# Shaping a minibinder for DNA polymerase III subunit beta

Our target is DNA polymerase III subunit beta from Vibrio, possibly just one domain of it.

Target sequence: MKKIGLASLVMALLSGCSSPQVNWLQDSSAVISNITIGLKSNLWINQMPTANESEIPLVHGTLRLDSSAILPANLTIDALMVQQRDKNWLVGSESLDLRTQSEDQWEVVFEWPMQLNVDKPVNVALQLSDGTTAQWLIEKSVFIDKVY

Starting minibinder: MERLRKRLRKVQRMLRRNRVLFRRFLRRFARALASGEDPSENRYYAAQYRARRENGRRLYELEREVQRELRREAAQ

Every structure we discuss is computed, and every verdict on binding is a prediction from the modelled interface, with nothing measured.

## 1. Leu59Ile

We begin with Leu59Ile, in the binder's second helix, which is predicted to be severely damaging. Leucine rests against the target's Met48, but with isoleucine the model cannot place the binder reliably. Isoleucine branches closer to the backbone, so shape may matter here. The starting design remains our reference.

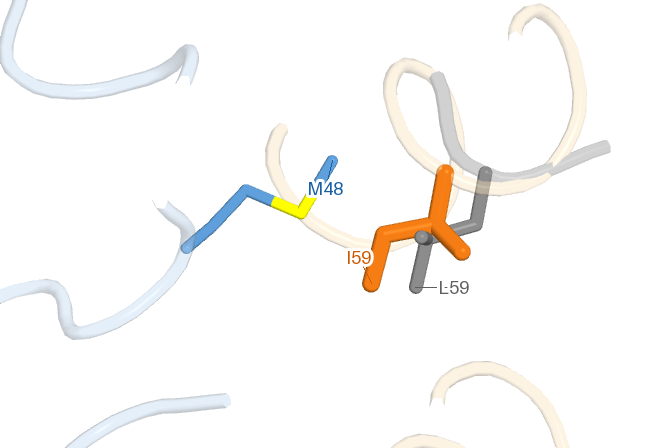
Leu59Ile overlaid on the reference pose near target Met48, with the old side chain gray, the new one orange and target residues blue. In every panel, a dashed line is a polar contact in that particular model; some don't hold up in repeat predictions, and the text doesn't count them.

## 2. Arg7Gln

Arg7Gln, in the first helix, is predicted to be beneficial. Neither side chain holds a steady contact with the target, so the contacts leave the gain unexplained. This mutant becomes the reference.

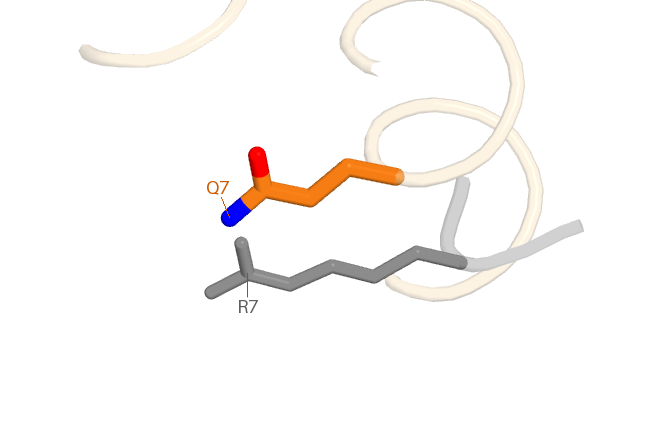
Arg7Gln, with no target residue close enough to be drawn.

## 3. Arg52Tyr

With Arg52Tyr, in the second helix, the modelled interaction gets much stronger. Arginine lies against the target's Val147, while tyrosine reaches both Val147 and Tyr148. A broad aromatic ring plausibly covers these nonpolar surfaces better. Elsewhere, binder Asn18, Ser40 and Ala47 gain packing against target Tyr148, Glu107 and Trp44, respectively. We carry Tyr52 forward.

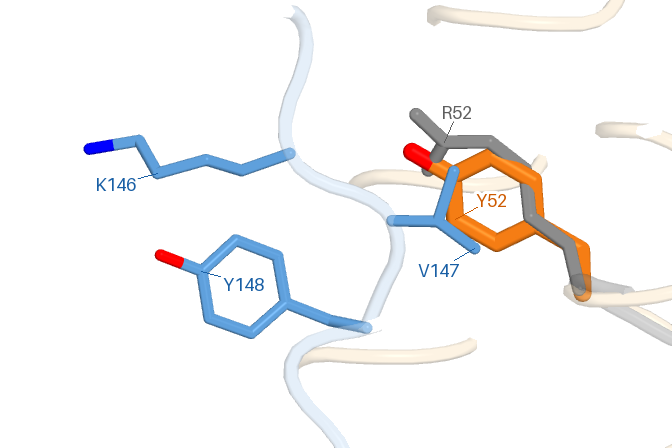
Arg52Tyr beside target Lys146, Val147 and Tyr148.

## 4. Asp38Asn, Asn55Ser and Arg58Leu

Together, Asp38Asn, Asn55Ser and Arg58Leu are predicted to diminish binding sharply. In the reference, Asp38 in the binder's loop forms a salt bridge with target Arg64. In the second helix, Asn55 hydrogen-bonds to target Asn46 and the Tyr148 backbone, and Arg58 leans on target Met48. No dependable complex emerges, and we cannot say whether the lost charge or the shorter side chains are responsible.

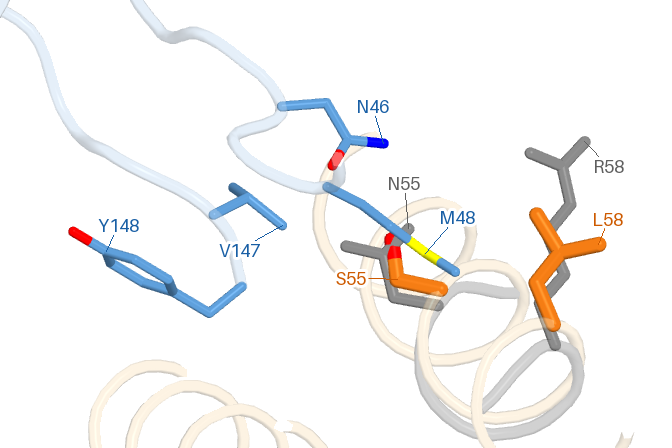
Asn55Ser and Arg58Leu overlaid on the reference pose near target Asn46, Met48, Val147 and Tyr148.

## 5. Arg17Leu, Tyr44Gln and Tyr52Leu

Next come Arg17Leu, Tyr44Gln and Tyr52Leu, a set predicted to be highly deleterious. Binder Arg17 and Tyr52 both touch target Tyr148. Binder Tyr44, in the second helix, spreads over target Asn42, Leu43, Trp44 and Thr62, with hydrogen bonds to Asp145 and the Leu43 backbone. The mutant's position is uncertain, perhaps because it gives up so much aromatic surface at once.

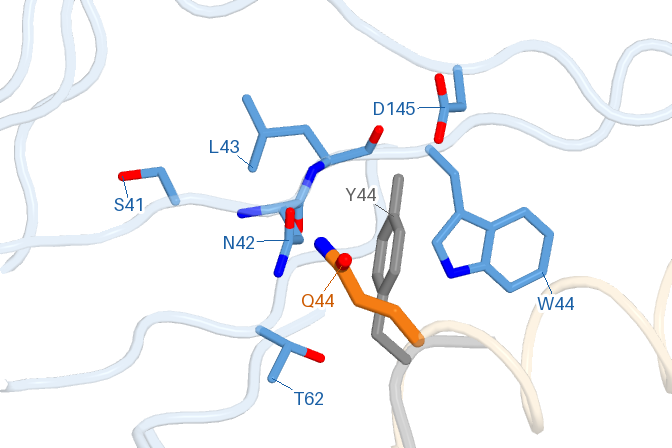
Tyr44Gln overlaid on the reference pose among target residues including Asn42, Trp44, Thr62 and Asp145.

## 6. Arg17Leu

On its own, Arg17Leu is predicted to diminish binding, though less than the previous combination. Leucine keeps this first-helix position in contact with target Tyr148, while binder Ser40 loses its packing against target Glu107. Arginine's long, positively charged side chain may suit the aromatic ring better, so we keep it.

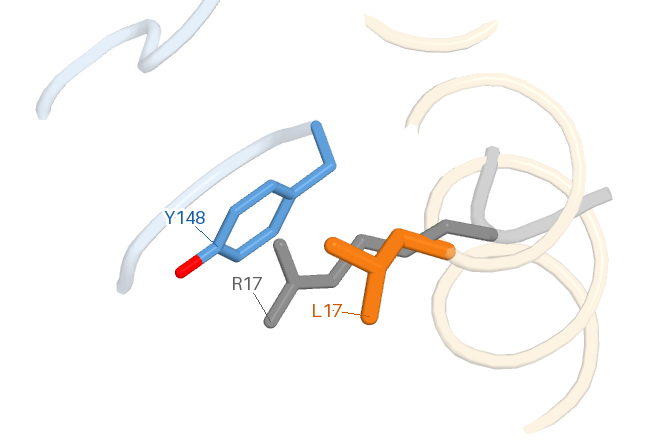
Arg17Leu beside target Tyr148.

## 7. Tyr52Glu

The modelled interaction gets far weaker with Tyr52Glu. The ring covering target Val147 and Tyr148 is gone, and the binder finds no convincing placement. This patch accepts arginine and prefers tyrosine, so a shorter, negatively charged side chain probably offers too little nonpolar surface.

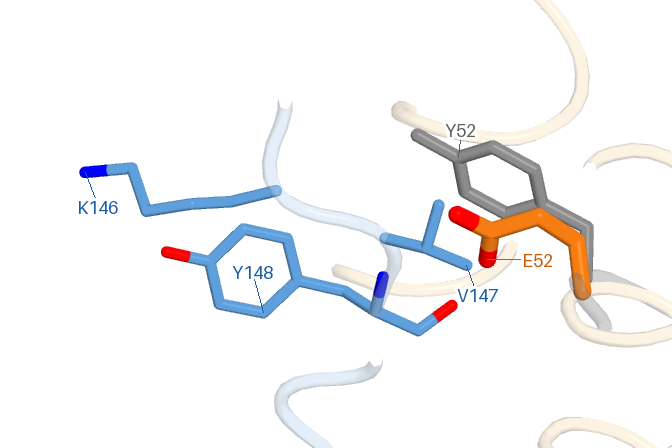
Tyr52Glu overlaid on the reference pose near target Lys146, Val147 and Tyr148.

## 8. Leu59Val

Leu59Val is predicted to be very damaging. As with isoleucine, leucine's contact with target Met48 gives way to an unreliable model. Both replacements branch at the beta carbon, which suits helices less well and may keep them from reaching the methionine.

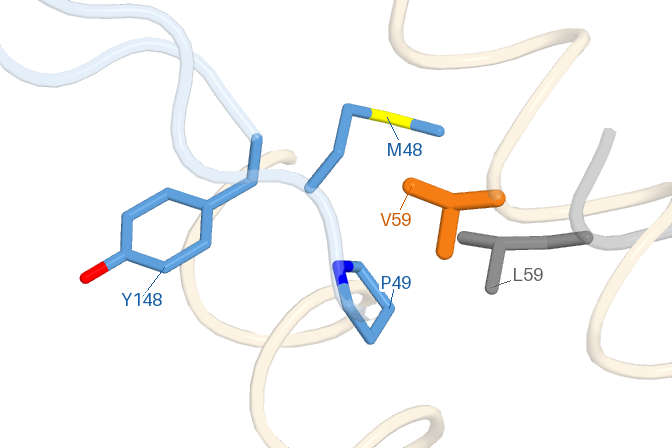
Leu59Val near target Met48, Pro49 and Tyr148.

## 9. Arg43Tyr

For Arg43Tyr, in the second helix, we see a large predicted drop in binding. Arginine forms a salt bridge with target Glu107, despite sitting near the like charge of target Arg99. Tyrosine packs against target Arg99 and Val109 but cannot make that bridge.

Binder Arg28 and Asp38 also lose their salt bridges to target Asp145 and Arg64, and binder Ser40 loses its hydrogen bond to Glu107. The new packing apparently cannot pay for these polar losses.

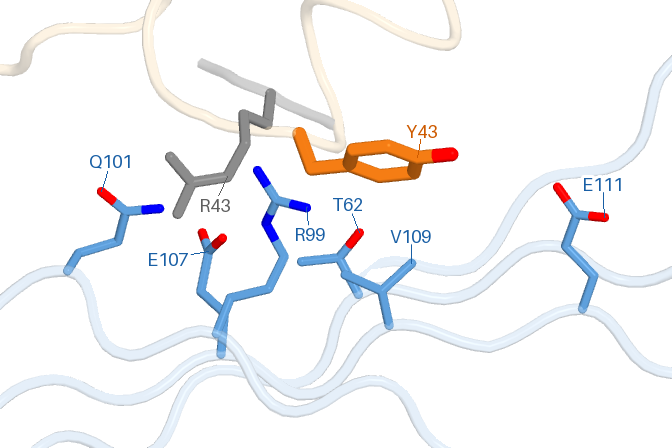
Arg43Tyr among target residues including Arg99, Glu107 and Val109.

## 10. Glu37Asp, Arg43Phe and Gln48Ser

Combining Glu37Asp, Arg43Phe and Gln48Ser is predicted to be strongly deleterious. Glu37, in the binder's loop, has no lasting target contact, but Arg43 pairs with target Glu107. Gln48, in the second helix, lies against target Trp44 and Val147 and hydrogen-bonds to Asp145. Phenylalanine lacks the charge and serine the reach, and either could explain why the model fails to settle.

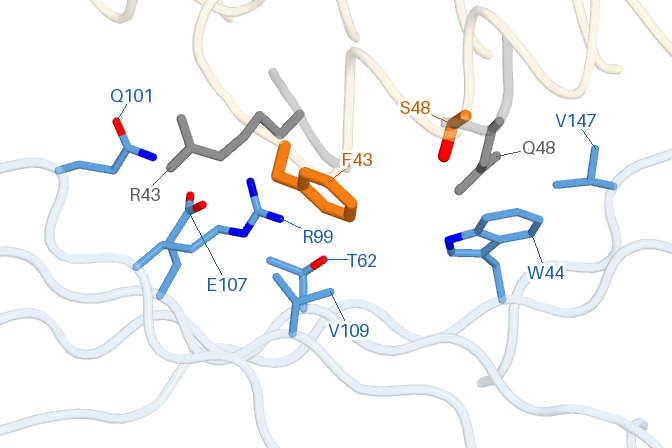
Arg43Phe and Gln48Ser near target residues including Trp44, Arg99, Glu107 and Val147.

## 11. Ala47Lys

Ala47Lys, also in the second helix, makes the modelled interaction much weaker. Alanine's methyl group sits against target Trp44, whereas lysine leaves us without a trustworthy complex. There may be no room here for a long, charged side chain.

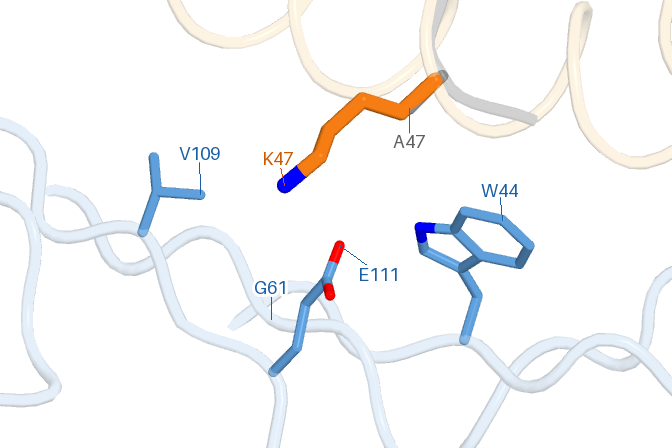
Ala47Lys overlaid on the reference pose near target Trp44, Gly61, Val109 and Glu111.

## 12. Asn18Val, Arg43Asn and Asn55Val

The mutant carrying Asn18Val, Arg43Asn and Asn55Val is predicted to bind far more weakly. In the reference, both binder asparagines, one on each helix, hydrogen-bond to the backbone of target Tyr148, which valine's side chain cannot do. The charge pairing with target Glu107 goes too. The binding arrangement is unresolved, and no single substitution can take the blame.

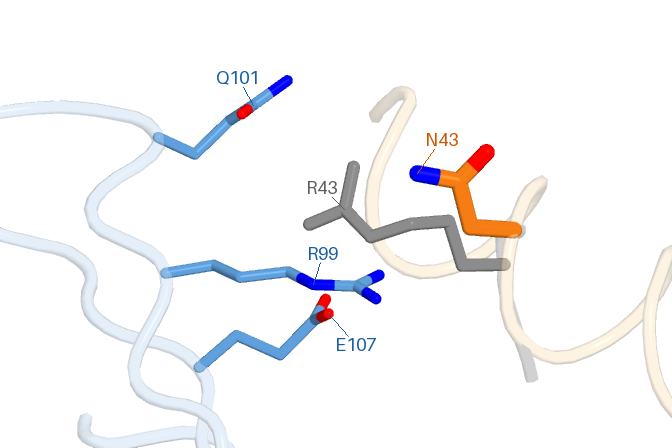
Arg43Asn overlaid on the reference pose near target Arg99, Gln101 and Glu107.

## 13. Arg58Phe

Arg58Phe is predicted to diminish binding greatly. Arginine lies along target Met48, and although aromatic rings often pair well with methionine, this mutant has no credible docked position. Arginine's flexibility or charge may matter, but the contacts do not tell us which.

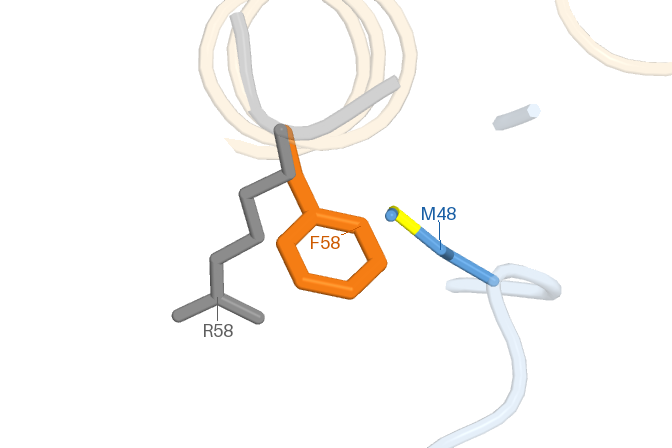
Arg58Phe overlaid on the reference pose beside target Met48.

## 14. Asp38Gln, Ser40Phe and Ala47Ile

Now take Asp38Gln, Ser40Phe and Ala47Ile, which together are predicted to be severely damaging. Binder Asp38 pairs with target Arg64, while Ser40, early in the second helix, nestles against Arg64 and hydrogen-bonds to target Glu107. Binder Ala47 touches target Trp44. Removing a charge while enlarging the small residues may spoil this fit, though the model is too uncertain to show how.

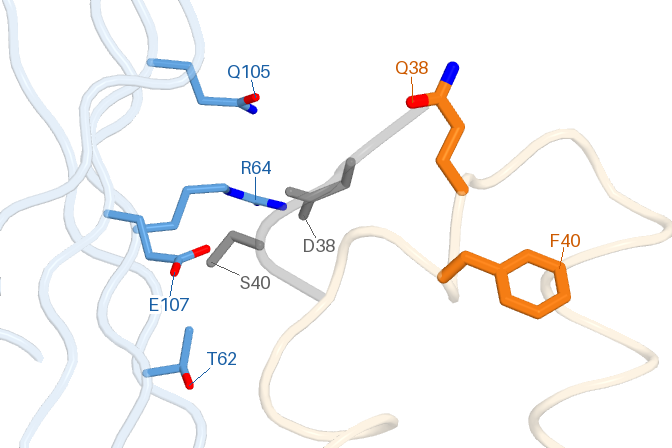
Ser40Phe and Asp38Gln overlaid on the reference pose near target Thr62, Arg64, Gln105 and Glu107.

## 15. Lys6Arg, Met14His and Tyr44Val

Lys6Arg, Met14His and Tyr44Val are jointly predicted to boost binding. In the first helix, position 6 stays without a steady target contact, and histidine takes over methionine's packing against target Pro49. Binder Val44 still touches target Asn42 and Thr62, but gives up tyrosine's hydrogen bonds and its packing on target Leu43 and Trp44.

Binder Arg43 now rests on target Gln101 and is no longer close to target Arg99, while binder Ser40 and Ala47 lose some packing. Eased repulsion may help, but we cannot credit any one substitution. All three enter the reference.

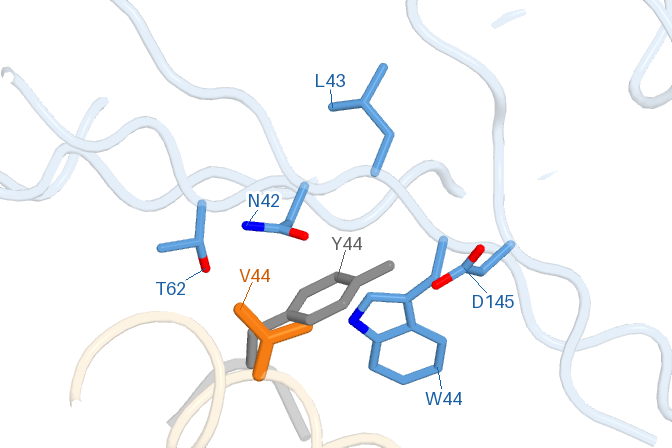
Tyr44Val among target Asn42, Leu43, Trp44, Thr62 and Asp145.

## 16. Lys10Arg, Arg43His and Asn55Met

A much weaker modelled interaction follows from Lys10Arg, Arg43His and Asn55Met. In the reference, first-helix Lys10 forms a salt bridge with target Glu53, which arginine could in principle retain. Histidine, mostly uncharged, is a poorer partner for target Glu107, and methionine lacks the amide that bonds to target Asn46 and Tyr148. These are plausible causes only, since the binder's placement is unclear.

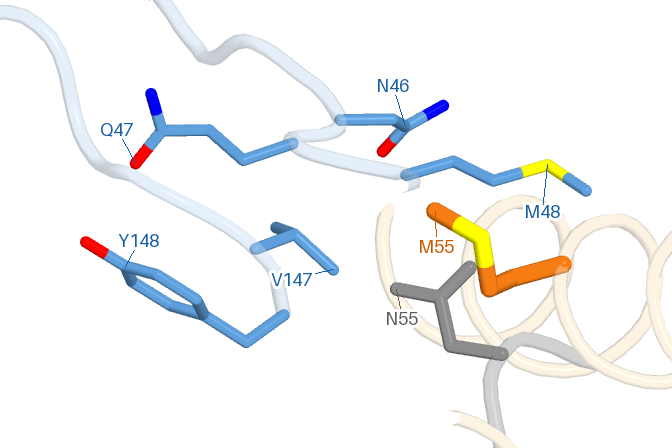
Asn55Met near target Asn46, Gln47, Met48, Val147 and Tyr148.

## 17. Arg43Asp

Arg43Asp is predicted to be deleterious. The salt bridge to target Glu107 becomes a close approach of negative charges, and the packing on target Gln101 disappears. Binder Ser40 also lets go of target Arg64 and Glu107. Taken with the tyrosine mutant, this suggests that position 43 needs its positive charge.

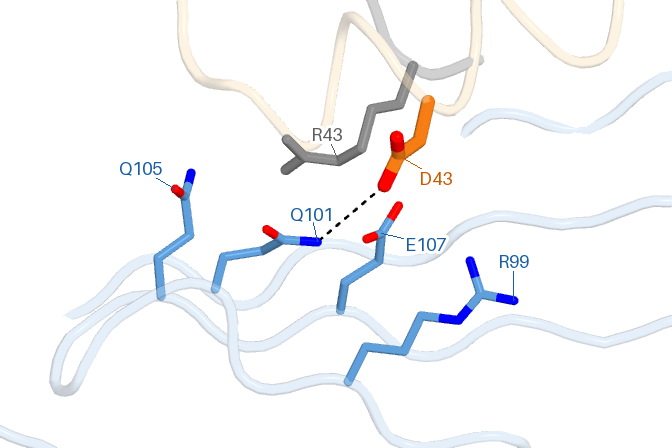
Arg43Asp near target Arg99, Gln101, Gln105 and Glu107.

## 18. Ala47Lys, Gln48Leu and Tyr52Asp

Ala47Lys, Gln48Leu and Tyr52Asp together bring a steep fall in predicted binding, with no reliable complex. Binder Ala47 now only grazes target Trp44, but lysine there is damaging alone in an earlier model. Leucine cannot keep Gln48's hydrogen bond to target Asp145, and aspartate, like glutamate, strips the ring from target Val147 and Tyr148. Any of these could contribute.

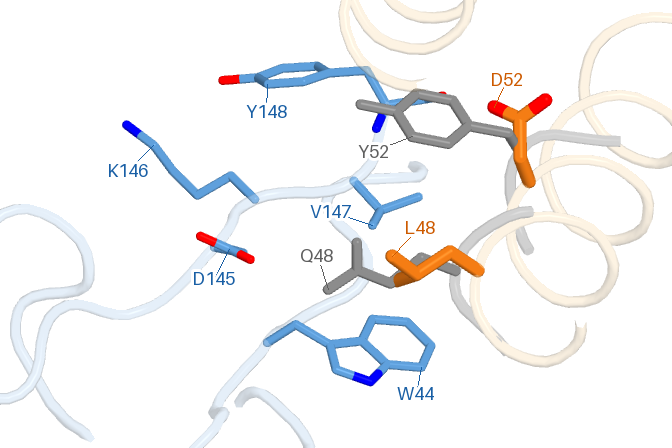
Tyr52Asp and Gln48Leu overlaid on the reference pose near target residues including Trp44, Asp145, Val147 and Tyr148.

## 19. Ala51Gln

Ala51Gln, in the second helix, is predicted to be neutral. Glutamine keeps alanine's contact with target Trp44 and extends to target Asn46 and Val147. The extra packing may be offset by the cost of confining a flexible, polar side chain. The reference keeps alanine.

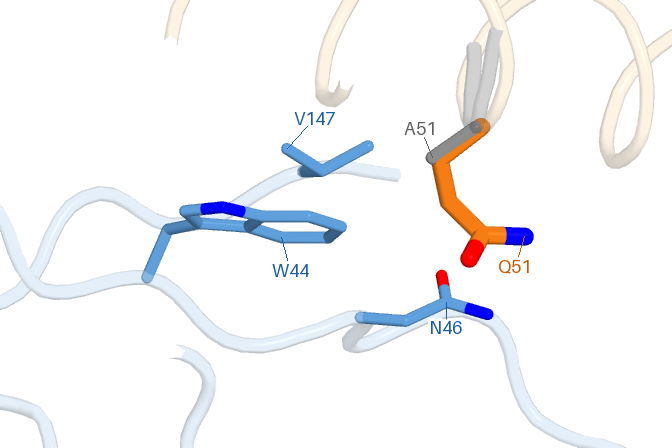
Ala51Gln beside target Trp44, Asn46 and Val147.

## What this target wants

Our best design is mutant 15, which carries Lys6Arg, Arg7Gln, Met14His, Tyr44Val and Arg52Tyr. It is predicted to bind far better than the start, with a confidently modelled interface.

Final minibinder: MERLRRQLRKVQRHLRRNRVLFRRFLRRFARALASGEDPSENRVYAAQYRAYRENGRRLYELEREVQRELRREAAQ

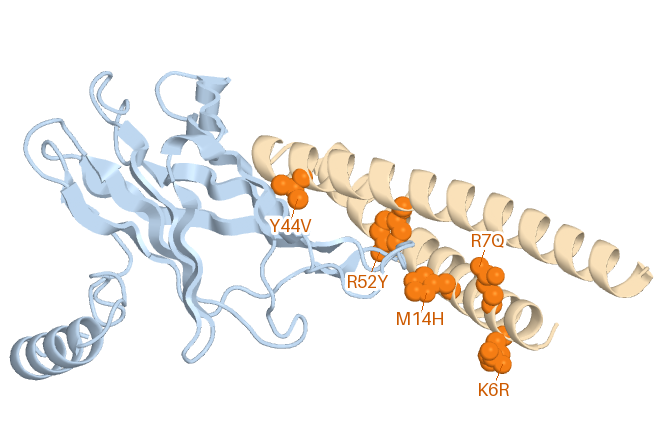
The final complex, with the target pale blue, the binder pale orange and side chains that differ from the start as orange spheres.

The predictions favor a binder that surrounds the target's Val147 and Tyr148, with tyrosine at binder position 52 and arginine at 17. Against target Met48, they favor binder Leu59 and Arg58. Across from target Glu107, they favor a positive arginine at binder position 43.

The favored design also keeps polar partners: binder Asn18 and Asn55 for the target's Tyr148 backbone, Gln48 for target Asp145, Asp38 for target Arg64, Ser40 for target Glu107 and Lys10 for target Glu53. These are changed only in combinations, so their individual importance is less certain. Binder position 44 can do without an aromatic ring, at least alongside its companion substitutions, and position 51 tolerates glutamine.

On the binder, the predictions argue against beta-branched residues at 59, acidic ones at 43 or 52, aromatic rings at 43 or 58, leucine at 17 and lysine at 47.